Reshaping a minibinder against lumazine synthase

The binder covers a mostly helical surface on 6,7-dimethyl-8-ribityllumazine synthase from the Bacteroidota/Chlorobiota group, where hydrophobic side chains lie among polar and charged ones beside a glycine-rich loop. The structures here are computed rather than measured, so every effect on binding is a prediction.

Target: MSFDSNVNINFHNKDFSGFKIGIVRSLWNTNITDILLSSCITQLKDQGISSKNLIQKDVPGSMELVHAANIILSNHDIDGVIALGCIVKGETDHDKYISNAVANGLVNVSIKYNKPVIFGVLTTNSINQALDRCGGKHGNKGIESANTLLSMLDFY

Starting binder, 65 residues: DEEEEYEKEVKKLLKEAKKLAAKLKDPESFIRAVKFGQKFFKKNPKALKRHLKSIVALMKEELKQ

Co-folded model of the target and the binder:
């Protein structure tokens, strides 16, 4: 399903200033994940999340996103987590295995803590394809991930 | 001030990105990402600098291949 690249989403005037959000970012393909992170943080703040309520953590690779999300949500004050990563298919078929393992792991963390955990992990065949999902012709995954989290916080 | 320094670095990074894009075999994804960042981070020079720095790094990596 494609996302609208419109950065102005109306959340029924919900006040997000009190929510505490964890953001974990993989350092694998760090130049791509840094773009995702900057876009995600900017969107969250534009929609009213207080800067003091953002908990940011870096992890070495995408597999570590699952454990880091679990650690962050073990703090009951955290309302949700966004996991940002980029897996570029290149050397082996391990990339699909890793992407599936991370997606399933994050779902399990979300259910475990009964809180939203957003899969903001790009899986692309090239850096050009990744860039096209960082504000190119296929939208911005960082903004999309922020909006998805906010929609789930607004769900209640 | 700090915001003025970020704006100076943004101008430098934009000039460098333009120069690198002229050398790329397939620059369009990089150009679109630069233009998106200029619009999206218009009021946030610190975030725009960070965004452009990452794109410039990716352009340099692409030119090494």

The binder docks through its second helix, which includes positions 29 to 41, and its third, which includes 50 to 61. Each mutant is made from, and compared with, the best design so far, the incumbent.

The D26T/S29H mutant looks like a far worse binder in the model. Binder loop position 26 still only grazes target N128. On the second helix, H29 keeps serine's hydrogen bond to target D132 but loses L131. Further off, binder H51 gains target I35, while R50's packing and S54's hydrogen bond with target D34 disappear, suggesting a shifted fit.

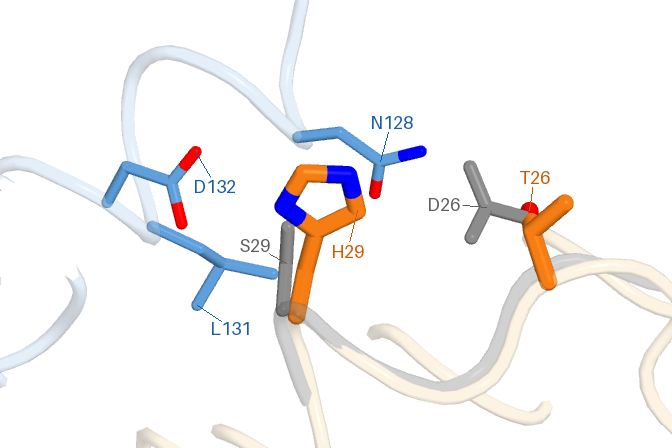
S29H and D26T near target N128, L131 and D132, with old side chains gray, new ones orange and target residues blue. Each close-up shows one of several predicted models, with close polar atoms joined by dashes; the description keeps to bonds found in a majority of the models.

For R50H/S54F, the prediction in a word is worse, and by far. No reliable docking emerges. Binder R50 had a salt bridge to target D34 and S54 a hydrogen bond, so this pair plausibly strips that carboxylate of both partners.

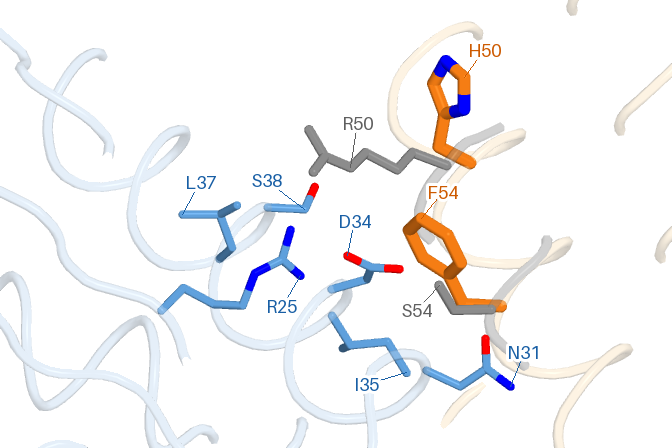
S54F and R50H near target N31, D34 and I35.

All told, F40W/F41V is predicted to bind much more weakly. The binder's two phenylalanines covered target S38, S39, T42, Q43 and I143. W40 retains only the last two, V41 hardly reaches T42, and the same D34 contacts lapse as with D26T/S29H. Lost coverage probably explains the drop.

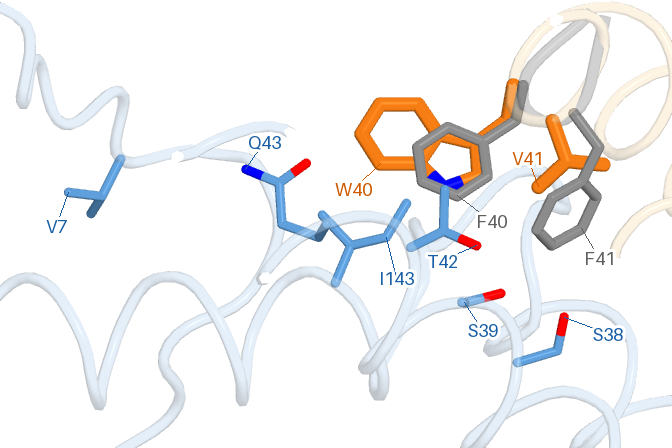
F40W and F41V near target S38, S39, T42, Q43 and I143.

S29A/I55V is predicted to benefit binding, and becomes the incumbent. Binder A29 gives up the hydrogen bond to target D132 but still rests against N128 and L131, so that bond appears dispensable. V55, like the isoleucine, only brushes target I35. Binder R32 and H51 gain packing on target K137 and I35 respectively, though neither mutation can be credited separately.

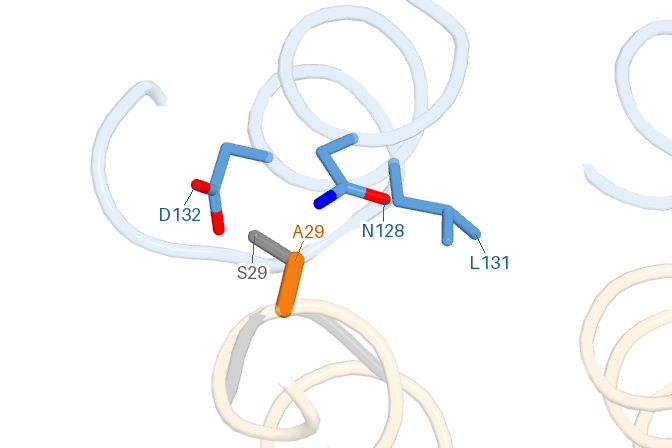
S29A beside target N128, L131 and D132.

F30V/A57S may well bind far less tightly, by the model's account. Binder F30 lay against target L131, which the shorter valine scarcely reaches, while position 57 stays at the fringe of N31. R50's packing and S54's hydrogen bond with target D34 go again. Lost hydrophobic cover is a likely contributor.

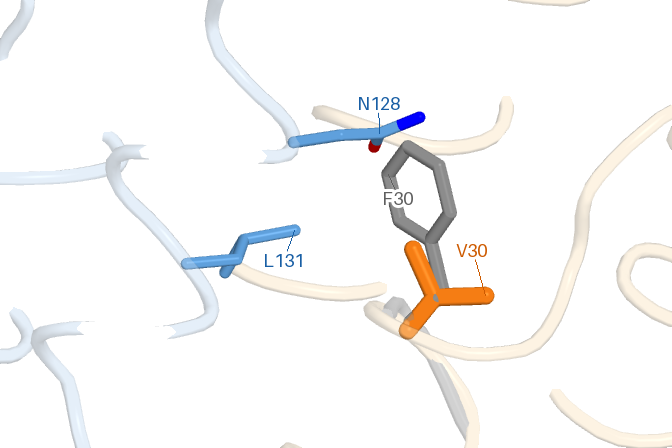
F30V near target N128 and L131.

F36Y/S54E looks like a much worse binder, with no convincing modelled pose. Binder F36 sat against target G135 and I143, where an added hydroxyl may not fit. Glutamate at 54 would also put a negative charge beside target D34. Either could be responsible.

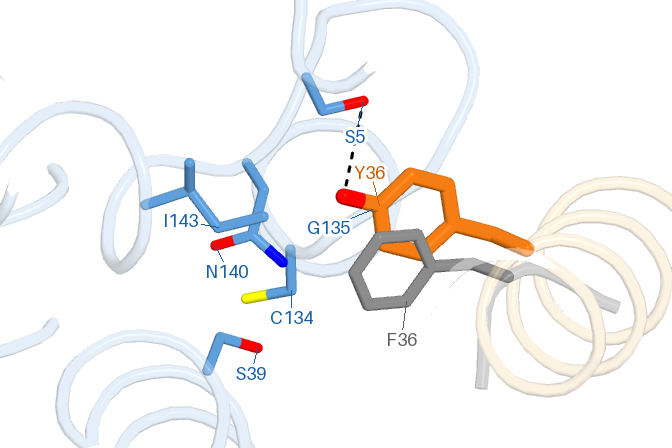
F36Y near target G135, N140 and I143.

The computed verdict on F30Y/L58M is worse. Binder Y30 still meets target L131, and M58 keeps leucine's contacts with N31, I32 and L131, so the contacts do not explain the loss.

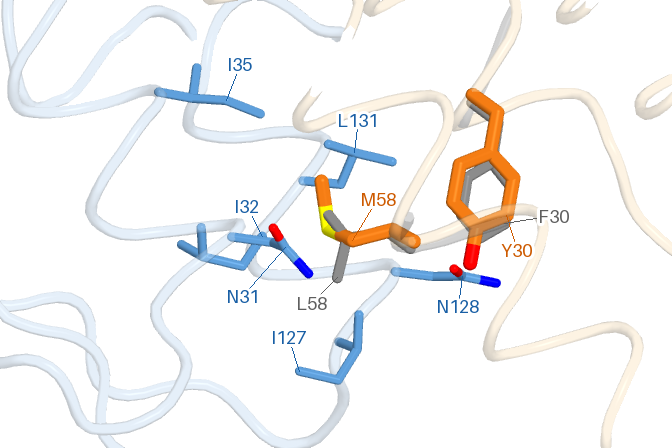
L58M and F30Y near target N31, I32 and L131.

On balance, L58Y is expected to bind far more weakly. This single mutation leaves no credible pose. Binder L58 nestles among target N31, I32 and L131, and I infer that a rigid aromatic ring is too bulky there.

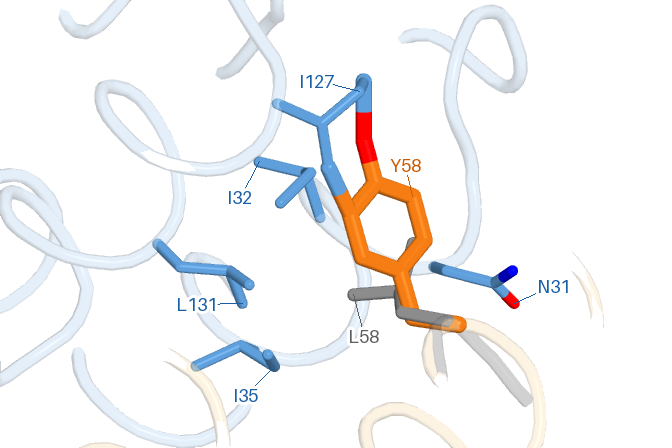
L58Y among target N31, I32 and L131.

Applied to this binder, K39R/S54N is predicted to help, and both mutations carry forward. Binder K39 had no lasting contact, and arginine just reaches target G135. N54 keeps serine's interactions while adding a hydrogen bond to target N31 and packing on D34; binder R50 shifts its packing from D34 to S38. An amide bridging two polar residues is the appealing explanation, although this pair does not isolate it.

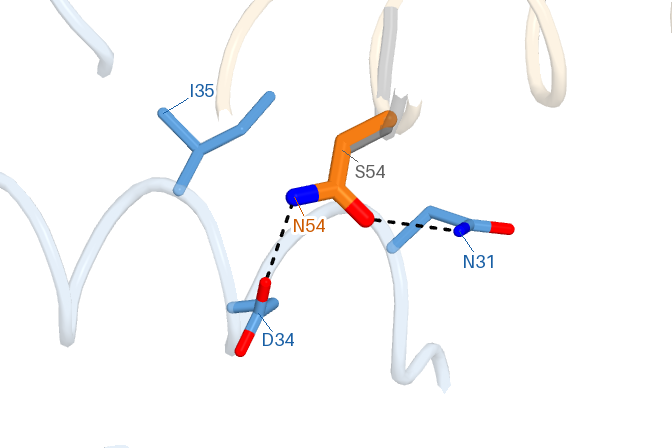
S54N beside target N31, D34 and I35.

R32L/R50F may well bind less tightly, as modelled. Binder L32 touches target G136 instead of pairing with D132 and leaning on K137. F50 packs on target D34 and S38 but cannot pair with a charge. Binder F30 and F40 gain target N128 and Q43, and the arginines' potential repulsion from target K137 and R25 is gone, yet two lost salt bridges seem to matter more.

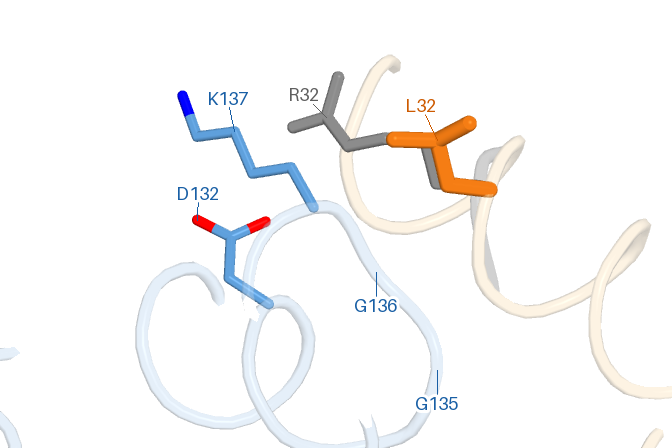
R32L near target D132, G136 and K137.

F41G/L58W looks far worse in the prediction and finds no dependable docking. Glycine removes the binder ring covering target S38 and T42, and may loosen the helix. Tryptophan at 58 probably crowds target N31 and I32, as tyrosine seemed to.

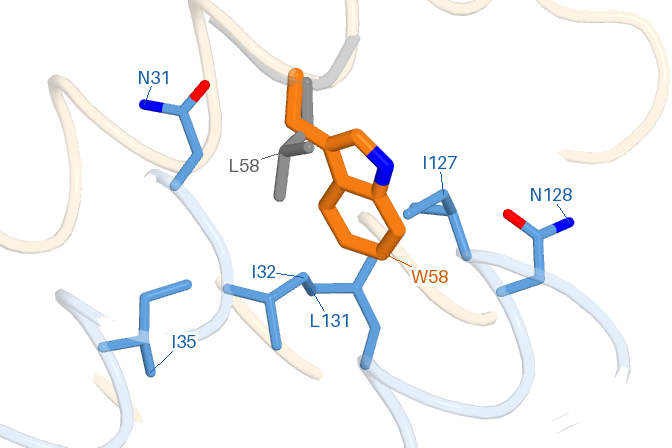
L58W laid onto the earlier design's pose, near target N31, I32 and L131.

I would sum up the prediction for N54Q/L58Y as much worse, again without a settled pose. Glutamine lengthens the binder amide that bonded to target N31 and D34, but L58Y abolished confident docking alone, so we learn little about Q54.

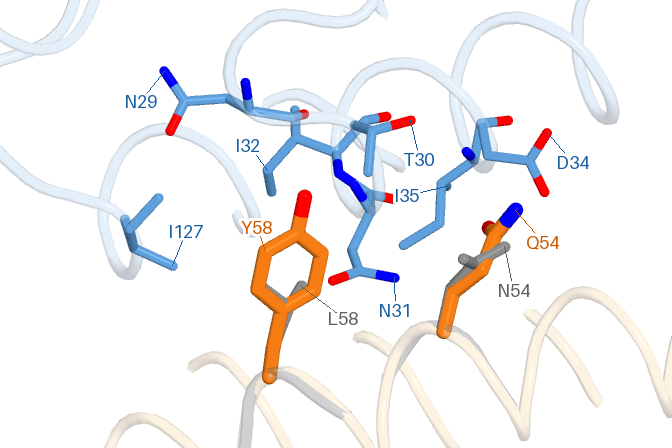
L58Y and N54Q laid onto the earlier design's pose, near target N31, I32 and D34.

Altogether, V55Y/A57N is computed to bind far more weakly, with no trustworthy pose. Binder V55 and A57 only skimmed target I35 and N31. Such slight contacts explain little, though larger side chains may lack room.

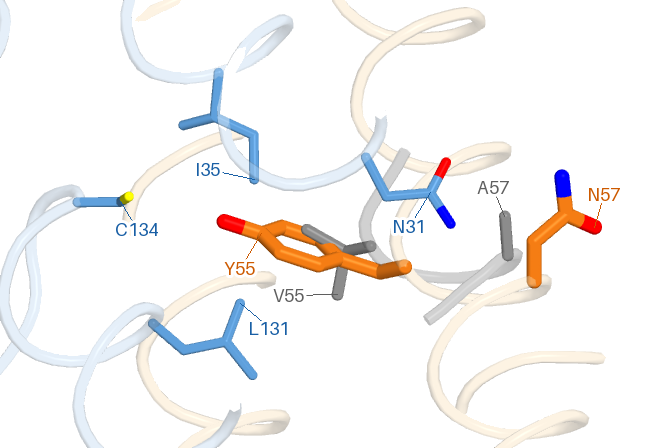
V55Y and A57N near target N31 and I35.

D26Y/R50T is predicted to be highly detrimental, and its placement is unresolved. Tyrosine adds bulk to the binder loop near target N128, while threonine cannot replace R50's salt bridge to target D34, which I suspect is the greater cost.

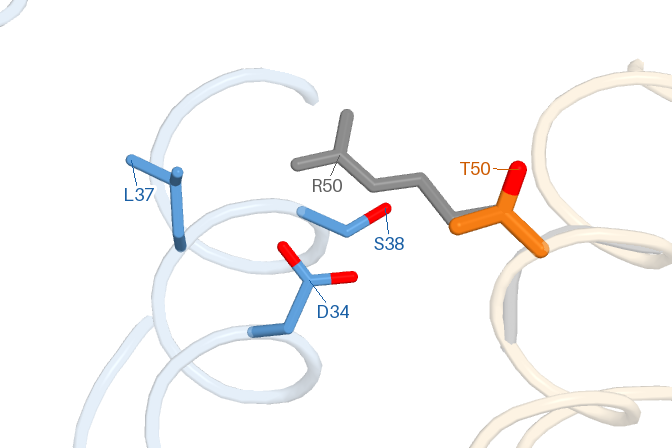
R50T laid onto the earlier design's pose, near target D34, L37 and S38.

R32I/R39K may well bind less tightly, according to the model. Binder I32, like leucine earlier, trades the target D132 salt bridge and K137 packing for G136. Restoring K39 forfeits a faint touch on target G135. Both hydrophobic replacements at 32 accompany losses, which points toward the arginine without isolating it.

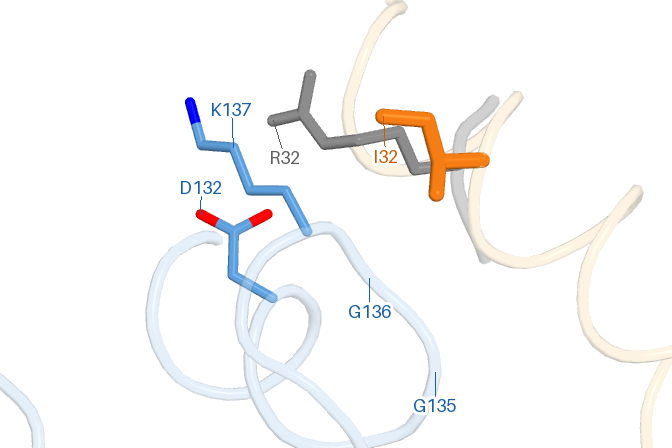
R32I near target D132, G136 and K137.

A33V looks like a better binder in the model, and takes over as incumbent. On the binder's second helix, alanine hardly reached target L131, whereas valine packs against it. Binder A29 also gains contact with L131 as L58 loses it. The gain belongs to this one mutation, probably because two extra methyl groups fill a hydrophobic gap.

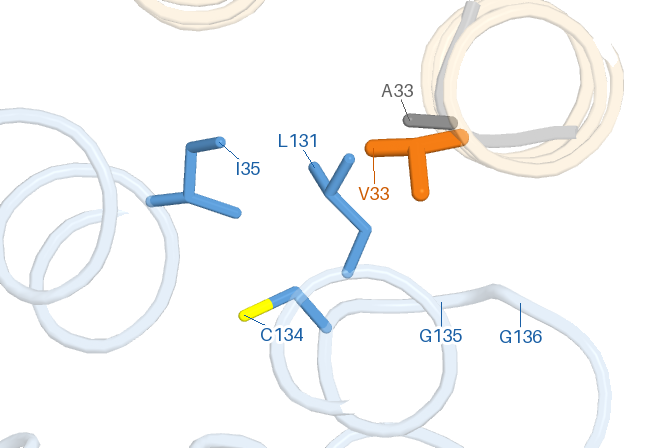
A33V near target I35, L131 and C134.

For R50Q/N54T, the predicted answer is far worse. Binder Q50 makes no persistent contact, and T54 rests on target N31 and I35 without asparagine's hydrogen bonds. Binder L58 also slips off target I32. Leaving D34 without either partner is the likely problem.

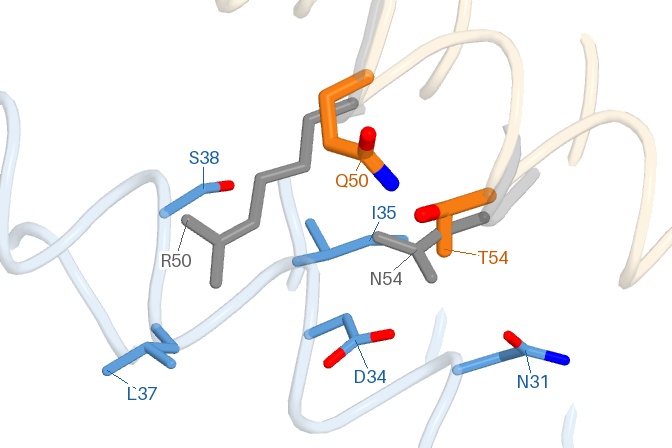
N54T and R50Q near target N31, D34, I35 and S38.

All told, L58I is predicted to bind about the same, so the incumbent stays. Isoleucine meets target N31 and I32 just as leucine does, consistent with a site that accepts a compact, branched side chain.

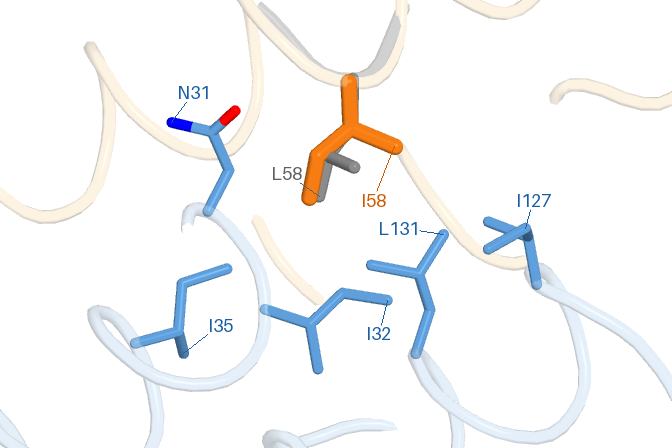
L58I near target N31, I32 and I35.

The best design overall carries S29A, A33V, K39R, S54N and I55V. It is predicted to bind far better than the start, with a confidently modelled interface.

Final binder: DEEEEYEKEVKKLLKEAKKLAAKLKDPEAFIRVVKFGQRFFKKNPKALKRHLKNVVALMKEELKQ

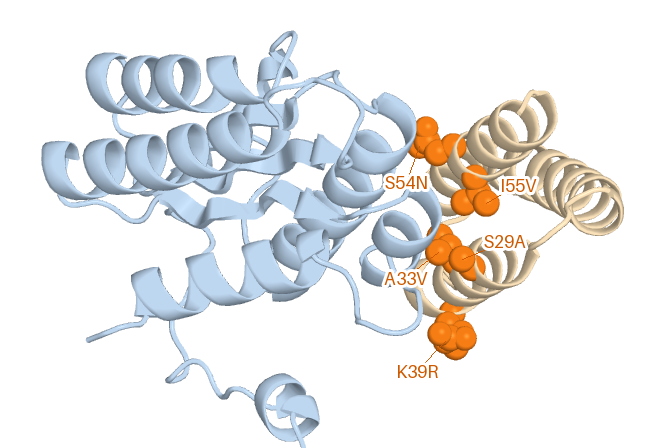
The final complex, with the target pale blue, the binder pale orange and side chains that differ from the start as orange spheres.

For this target, the predictions favor close hydrophobic packing flanked by partners for two aspartates. Target L131 suits binder A29, F30 and V33. Binder F36, F40 and F41 cover the stretch from target G135 and I143 to S38 and T42, and are best kept as phenylalanines, though they were only changed in pairs of mutations. Position 58 takes leucine or isoleucine against target N31 and I32.

On the polar side, the models prefer binder R32 paired with target D132, R50 paired with D34, and N54 bridging N31 and D34. They argue against aromatic rings at 58 and, less certainly because those mutations came in pairs, against shrinking the phenylalanines, enlarging 55 and 57, putting an acid at 54, or trading either salt bridge for hydrophobic contact.